# Designing a minibinder against a YdhG-like domain

The target was a YdhG-like domain-containing protein from Mycoplasmatota.

Target sequence: MKLNDDVLGYLNTLDPKRKQDMVVLMELTHQITGYDPTLVGTILYFGHLTYKYKTGRSGVMPLVGISSRKQAITIYMSYDINQYEDLNLLGKYQTGKGCLYIKKTEDVSLDVLEELMRKAIKDTLALDFITVNEVNV

Starting binder sequence: GNYLFTEKEEKFLKLFLKKYGKKMKKLGVNVEMIESVDDLDYAISVQPPEFYKYLKEVMEELKNQ

Here is the predicted structure of the unmutated complex.
């Protein structure tokens, strides 16, 4: 996994335990997606998607995103994270629309998280308003 | 990327959550976990068009200040 100066700088702002947990999740996400992280605002993007709704509203989003926040690590990986039954096997977490929140990696099964992420990626790429951007970092 | 919120971004986020936080909760957003305008932007990106309407309303309110 290649880390540019922006990503290294971001990681170096984190306390040691948060940094360790972020690196674990980044390595897992790199393994699953094949993308190196890019820092866009305050979110690490693994892959870049364009969404374009029928209303004409469009933008860019991560295929999978990871951020460090005060309360938790946020994983951005689905339009509807709560549709996945495997969440019951994950461990200790919270959810929101499109988001999974964990306080530390020890709170969850990384094997279950990998399965959830693979399902979420498959479902996201199947959406008719999503295009994968071919720009690599 | 800028890791620090500008005063304008912080004001926008606070106003948006004050005005639309309950509506966002009904749409499945975990409002308590939104800590950045980037989190708000992502929540908008995964939502149907009514979030865009709320965004427009907040922007108009800030113009009138």

However plausible they seem, the structures and binding effects described here were all computed, not measured.

## The acidic patch facing target Arg69

The first mutant changed binder Glu35 to Ala, Asp39 to Thr and Tyr52 to Asn. Glu35, in the loop before helix 2, had hydrogen-bonded to target Lys70 and Gln71. Asp39, on helix 2, had paired with target Arg69 and Tyr76, and Tyr52, on helix 3, had rested on target Arg57. Predicted binding was much weaker, and the mutant could not be placed reliably. Losing the carboxylates beside a basic surface probably hurt, though the missing ring may also have mattered.

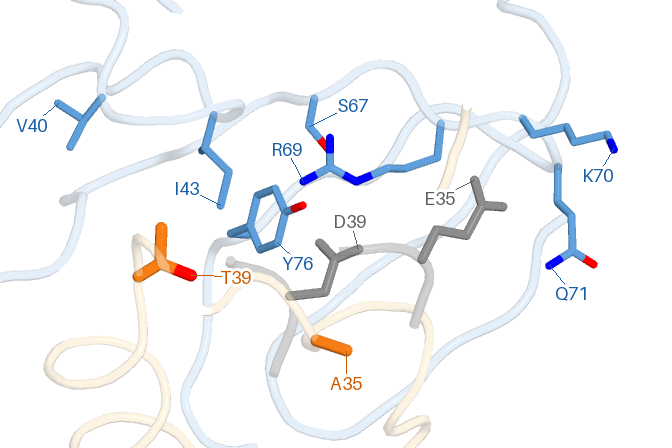
Glu35 to Ala and Asp39 to Thr, overlaid on the parent's pose near target Arg69, Lys70, Gln71 and Tyr76, with old side chains gray, new ones orange and target residues blue. Each close-up shows one of several predicted models, with close polar atoms joined by dashes; the discussion ignores those that don't recur across predictions.

The starting design next received Leu27 to Gln in helix 1 and Ser36 to Asp in the loop. Leu27 had only grazed target Lys97, as Ser36 had target Thr42 and Arg69. This mutant was a better predicted binder and became the parent. Gln27 stayed peripheral, whereas Asp36 hydrogen-bonded to target Thr42 and formed a salt bridge with Arg69, the likelier source of the gain.

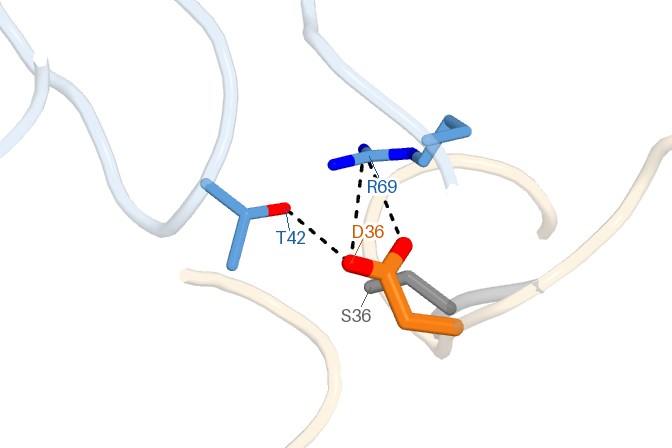
Ser36 to Asp beside target Thr42 and Arg69.

Asp36 to Lys reversed the charge in that salt bridge, while Tyr52 to Phe took the hydroxyl off the ring lying on target Arg57. The mutant was predicted to bind far more weakly, and no dependable pose emerged. Repulsion between the lysine and target Arg69 seemed the simplest explanation.

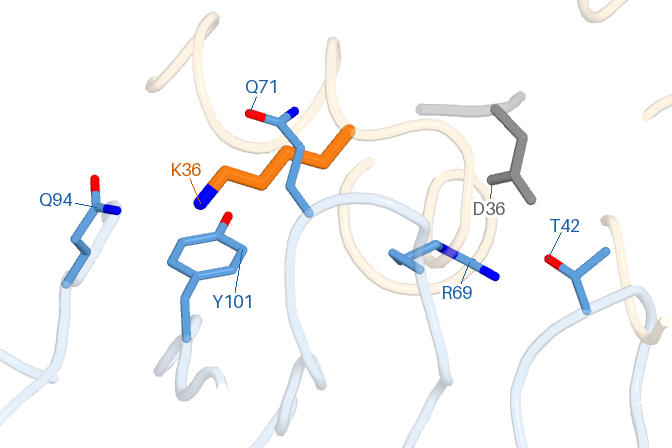
Asp36 to Lys, overlaid on the parent's pose near target Thr42 and Arg69.

## The flanks at target Arg57 and Lys97

Tyr52 to Phe was tried again at target Arg57, now with Asp41 to Leu in helix 2 and Leu55 to Lys in helix 3, positions without lasting target contacts. Predicted binding was stronger, and all three replacements were kept. Phe52 lay against target Tyr51 as well as Arg57, while the other two stayed off the interface. Added aromatic packing may have helped, and the result cast further suspicion on Lys36 in the previous mutant.

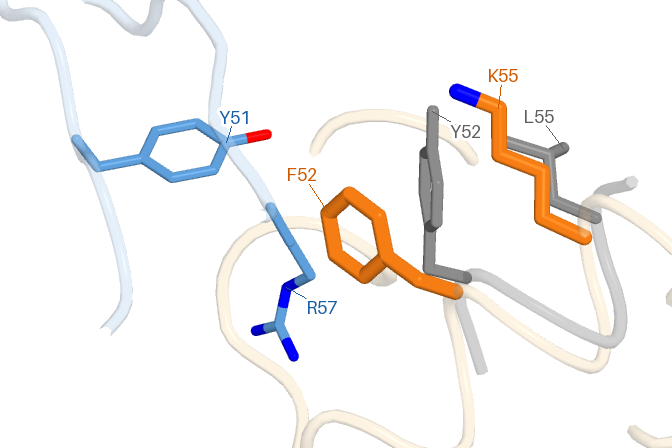
Tyr52 to Phe and Leu55 to Lys, with target Tyr51 and Arg57.

Gln27 to Glu and Val29 to Gln altered binder residues that brushed target Lys97, and Asp36 to Glu lengthened the acid held by target Thr42 and Arg69. The result was a much poorer predicted binder. None of the new side chains kept a steady contact, and the binder shifted, bringing its Tyr3 and Glu10 onto target Arg57 and breaking the loop's hydrogen bonds to target Gln71, Thr95 and Lys97. A negative charge at position 36 was apparently not enough to hold this altered loop.

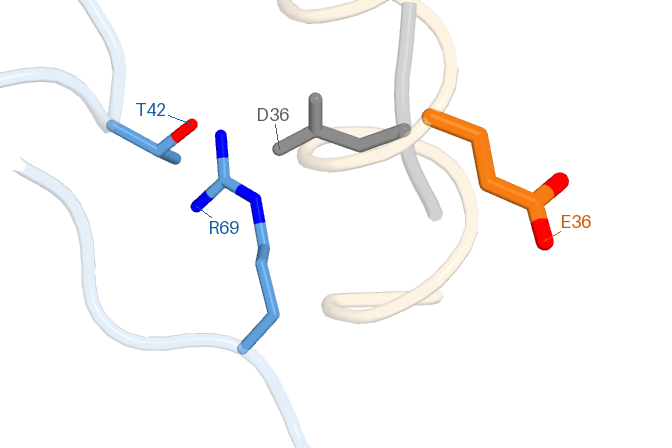
Asp36 to Glu near target Thr42 and Arg69.

Another mutant combined Glu32 to Arg in the loop with Ser45 to Glu in helix 2. Glu32 had bonded through its backbone to target Gln71, and Ser45 likewise to target Tyr53 while sitting against Tyr51. Predicted binding was far weaker. Arg32 added a hydrogen bond to target Gln94, and Glu45 bonded to target Tyr51 and switched its backbone partner to Arg57. These contacts did not explain the loss, although glutamate may have been too large for the serine's place.

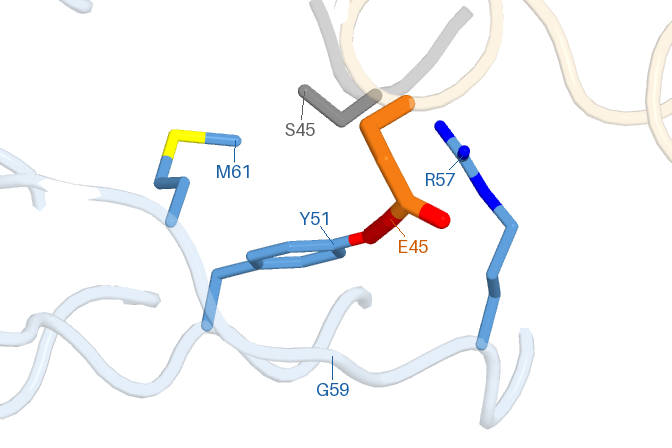
Ser45 to Glu among target Tyr51, Arg57 and Met61.

Glu35 to Ser shortened the side chain that reached target Lys70 and Gln71, and Pro49 to Asp replaced a helix 3 residue resting on target Thr55. This mutant was predicted to bind more weakly. Asp49 gained a hydrogen bond to target Thr55 and a salt bridge with Arg57, but Ser35 merely skimmed target Arg69. The new bonds probably could not repay the loss of the glutamate's hold on the target backbone.

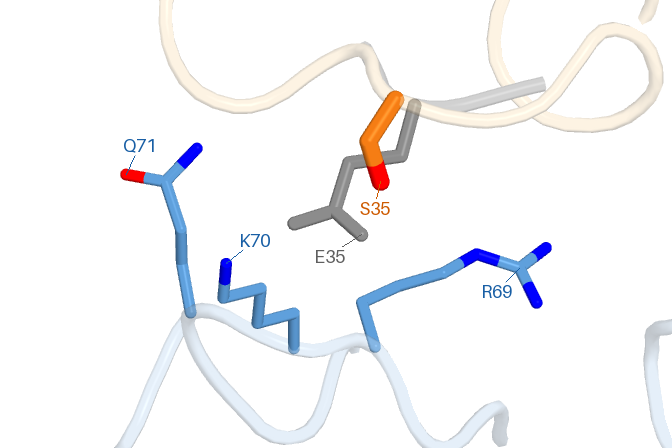
Glu35 to Ser beside target Arg69, Lys70 and Gln71.

## Helix 2 and the strands around target Tyr76

Asp39 to Val, Gln47 to Leu and Phe52 to Leu came together. Asp39 had engaged target Arg69 and Tyr76, the Gln47 backbone had bonded to target Arg57, and Phe52 had covered target Tyr51 and Arg57. The combination was a poorer predicted binder. Val39 still touched target Arg69 but made no polar bonds, Leu47 lost the backbone bond, and Leu52 reached only target Arg57. Trading a salt bridge for nonpolar contact was a likely cost.

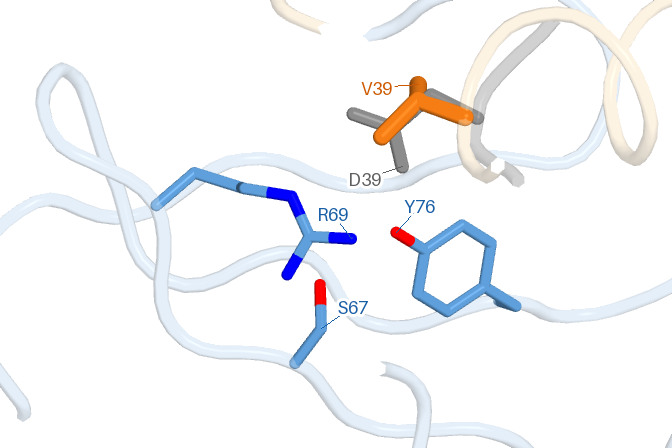
Asp39 to Val with target Ser67, Arg69 and Tyr76.

The next replacements were Asn30 to Pro, Asp38 to Glu and Tyr42 to Ile. In the loop, Asn30 had hydrogen-bonded to target Gln94 and Thr95. On helix 2, Asp38 had bonded to target Thr42, and Tyr42 had nestled among target Pro62, Tyr76, Gly98 and Cys99. Predicted binding was much weaker, with no trustworthy pose to inspect. Any of the three could have been responsible, since proline cannot donate hydrogen bonds, glutamate reaches farther than aspartate, and isoleucine lacks a flat ring.

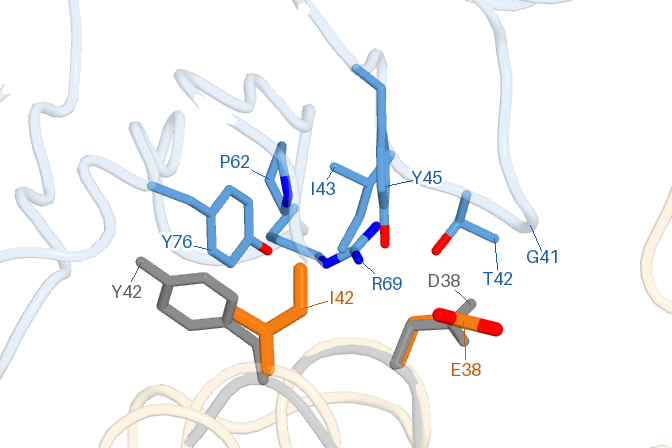
Tyr42 to Ile and Asp38 to Glu near target Thr42, Ile43, Pro62 and Tyr76.

Tyr42 to His put a smaller ring at the same site. It came with Tyr3 to Met, at a helix 1 position with no regular target contact, and Gln47 to Ala, where the backbone had bonded to target Arg57. The mutant was predicted to bind more tightly and became the parent. His42 retained only target Tyr76 and Gly98, Ala47 grazed target Lys97, and Met3 stayed clear. This sparser set of contacts did not account for the gain.

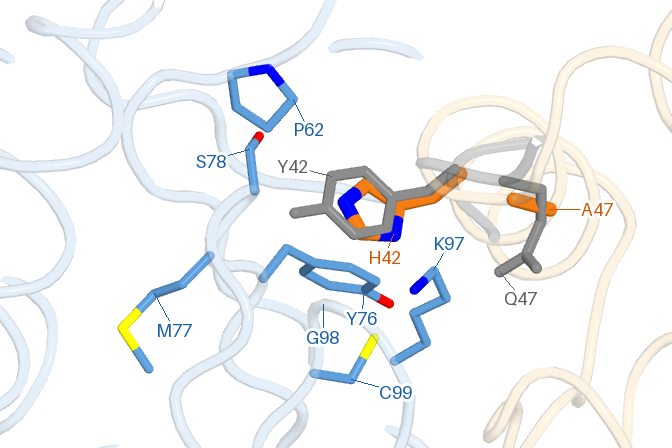
Tyr42 to His and Gln47 to Ala with target Tyr76, Lys97 and Gly98.

That parent then took Asp39 to Glu at target Arg69 and Tyr76, His42 to Ile at target Tyr76 and Gly98, and Ala47 to Asp beside target Lys97. A far poorer predicted binder resulted. Yet Glu39 kept the aspartate's polar bonds, Ile42 met target Ile43, Pro62 and Tyr76, and the Asp47 backbone bonded to target Lys97. Binder Glu35 did lose a hydrogen bond to target Gln71, so the new shapes may have disturbed the neighboring fit.

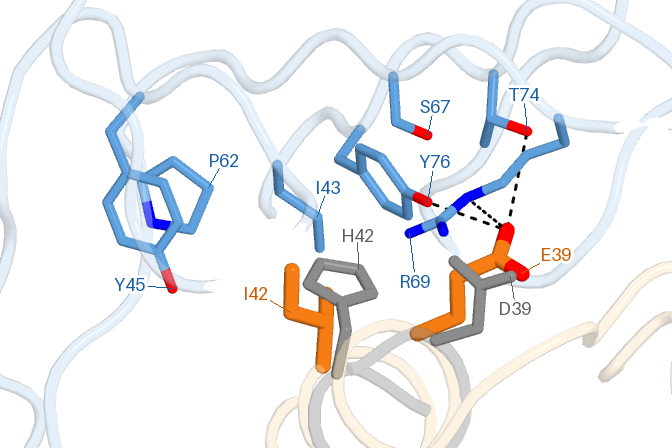
Asp39 to Glu and His42 to Ile among target Ile43, Pro62, Arg69 and Tyr76.

Asp39 to Glu recurred alongside Glu35 to Asp and Asn30 to Ala. The old residues had hydrogen-bonded, respectively, to target Tyr76, to target Lys70 and Gln71, and to target Thr95. Predicted binding was again much weaker. Both acids formed salt bridges with target Arg69 and Ala30 still touched target Tyr101, but all those hydrogen bonds disappeared. The reach of each acid seemed to matter as well as its charge.

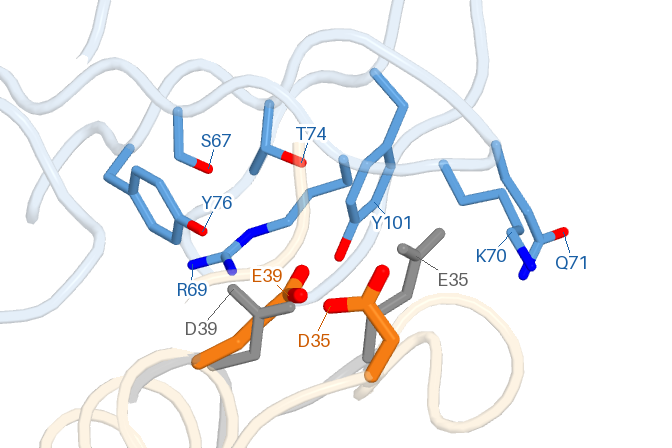
Glu35 to Asp and Asp39 to Glu with target Arg69, Lys70, Gln71 and Tyr76.

His42 to Tyr and Ala47 to Gln restored the starting residues where histidine had touched target Tyr76 and Gly98 and alanine had brushed target Lys97. This mutant was predicted to bind more weakly than the parent. Tyr42 regained target Pro62 and Cys99 and a hydrogen bond to Gly98, Gln47 made only glancing contacts, and binder Phe52 left target Tyr53. The contacts gave no clear cause, though glutamine may have suited position 47 less than alanine.

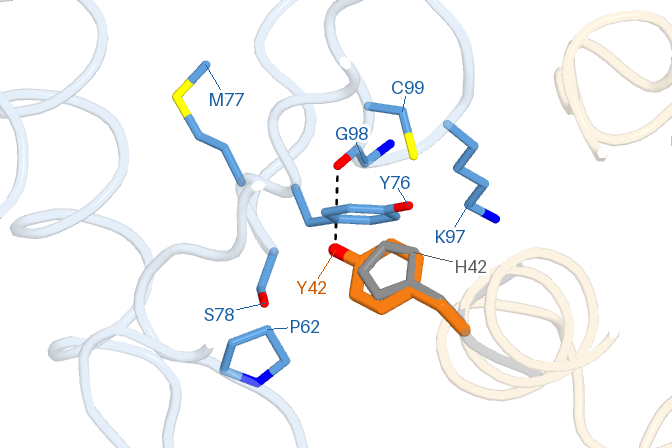
His42 to Tyr among target Pro62, Tyr76, Gly98 and Cys99.

His42 to Tyr, again at target Tyr76 and Gly98, was then paired with Pro48 to Val, in the loop after helix 2, where proline had made no stable contact. Predicted binding was stronger, and this mutant became the parent. Tyr42 lay against target Pro62, Tyr76 and Cys99, and Val48 skimmed target Lys97. Binder Val46 now met target Met61, and binder Ala47 settled on target Lys97. The value of the tyrosine apparently depended on positions 47 and 48, perhaps through how the helix end was seated.

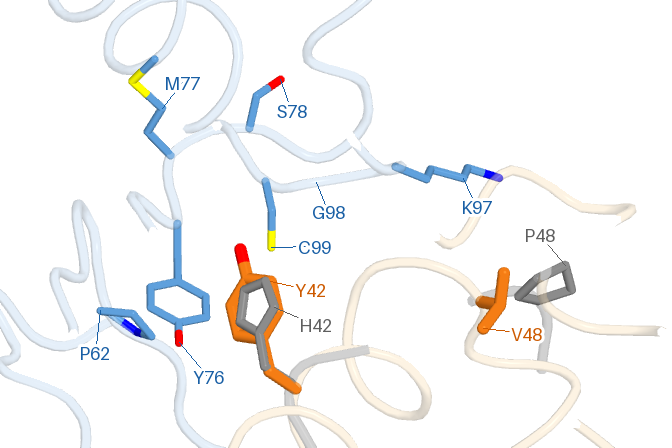
His42 to Tyr and Pro48 to Val with target Pro62, Tyr76, Lys97 and Cys99.

## The edges at target Thr42 and Gln71

Asp36 to Asn and Asp38 to Tyr replaced the acids bonded to target Thr42, the former also paired with target Arg69, while Phe52 to Trp enlarged the ring on target Arg57. The mutant was a poorer predicted binder. Asn36 kept the hydrogen bond but not the salt bridge, Tyr38 leaned on target Gly41 and Thr42 without bonding, and Trp52 found no new partner. The lost polar interactions were the probable cause.

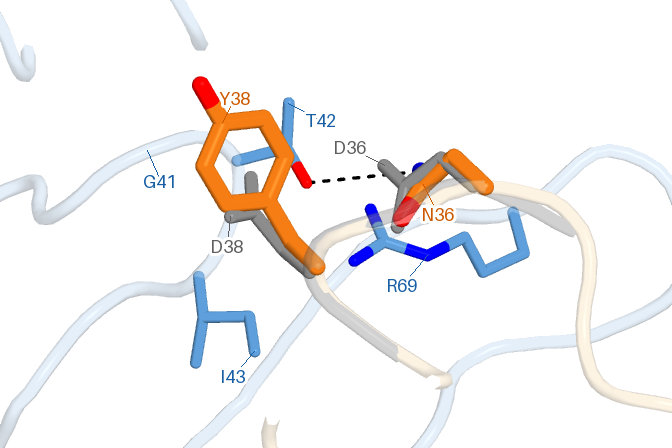
Asp38 to Tyr and Asp36 to Asn beside target Gly41, Thr42 and Arg69.

Met33 to Leu changed a loop residue lying on target Gln71 and Tyr101, and Ala47 to Thr changed one resting on target Lys97. Predicted binding was weaker. Those contacts survived and Leu33 added target Gln94, so the reason was unclear. Threonine's lower helix propensity may have contributed.

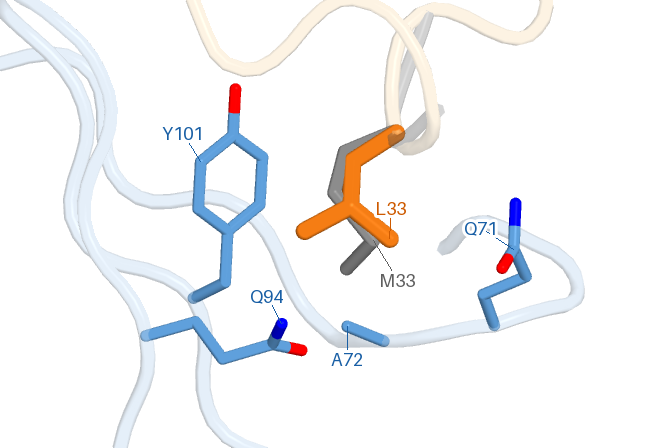
Met33 to Leu with target Gln71, Gln94 and Tyr101.

## The whole interface

The best design was the mutant that paired His42 to Tyr with Pro48 to Val. It was predicted to bind far more tightly than the starting binder, from which it differed by Met3, Gln27, Asp36, Leu41, Ala47, Val48, Phe52 and Lys55.

Final binder sequence: GNMLFTEKEEKFLKLFLKKYGKKMKKQGVNVEMIEDVDDLLYAISVAVPEFFKYKKEVMEELKNQ

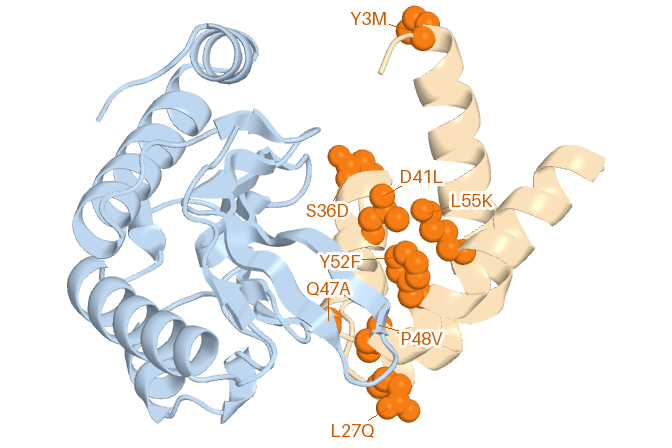
The final complex, with the target pale blue, the binder pale orange and side chains that differ from the start as orange spheres.

Because replacements always came in groups, preferences at single positions remained inferences. The predictions favored binder acids of particular lengths: Glu35 for target Lys70 and Gln71, Asp36 and Asp39 for target Arg69, and Asp38 for target Thr42. They also favored an aromatic ring at binder position 42 against target Tyr76, Phe52 against target Arg57, small residues at binder positions 45 and 47, and a binder loop that kept its backbone hydrogen bonds, with Asn30 and Met33 on target Tyr101. They went against mutants that neutralized, reversed or resized those acids, placed isoleucine at 42, or enlarged Ser45 or Ala47.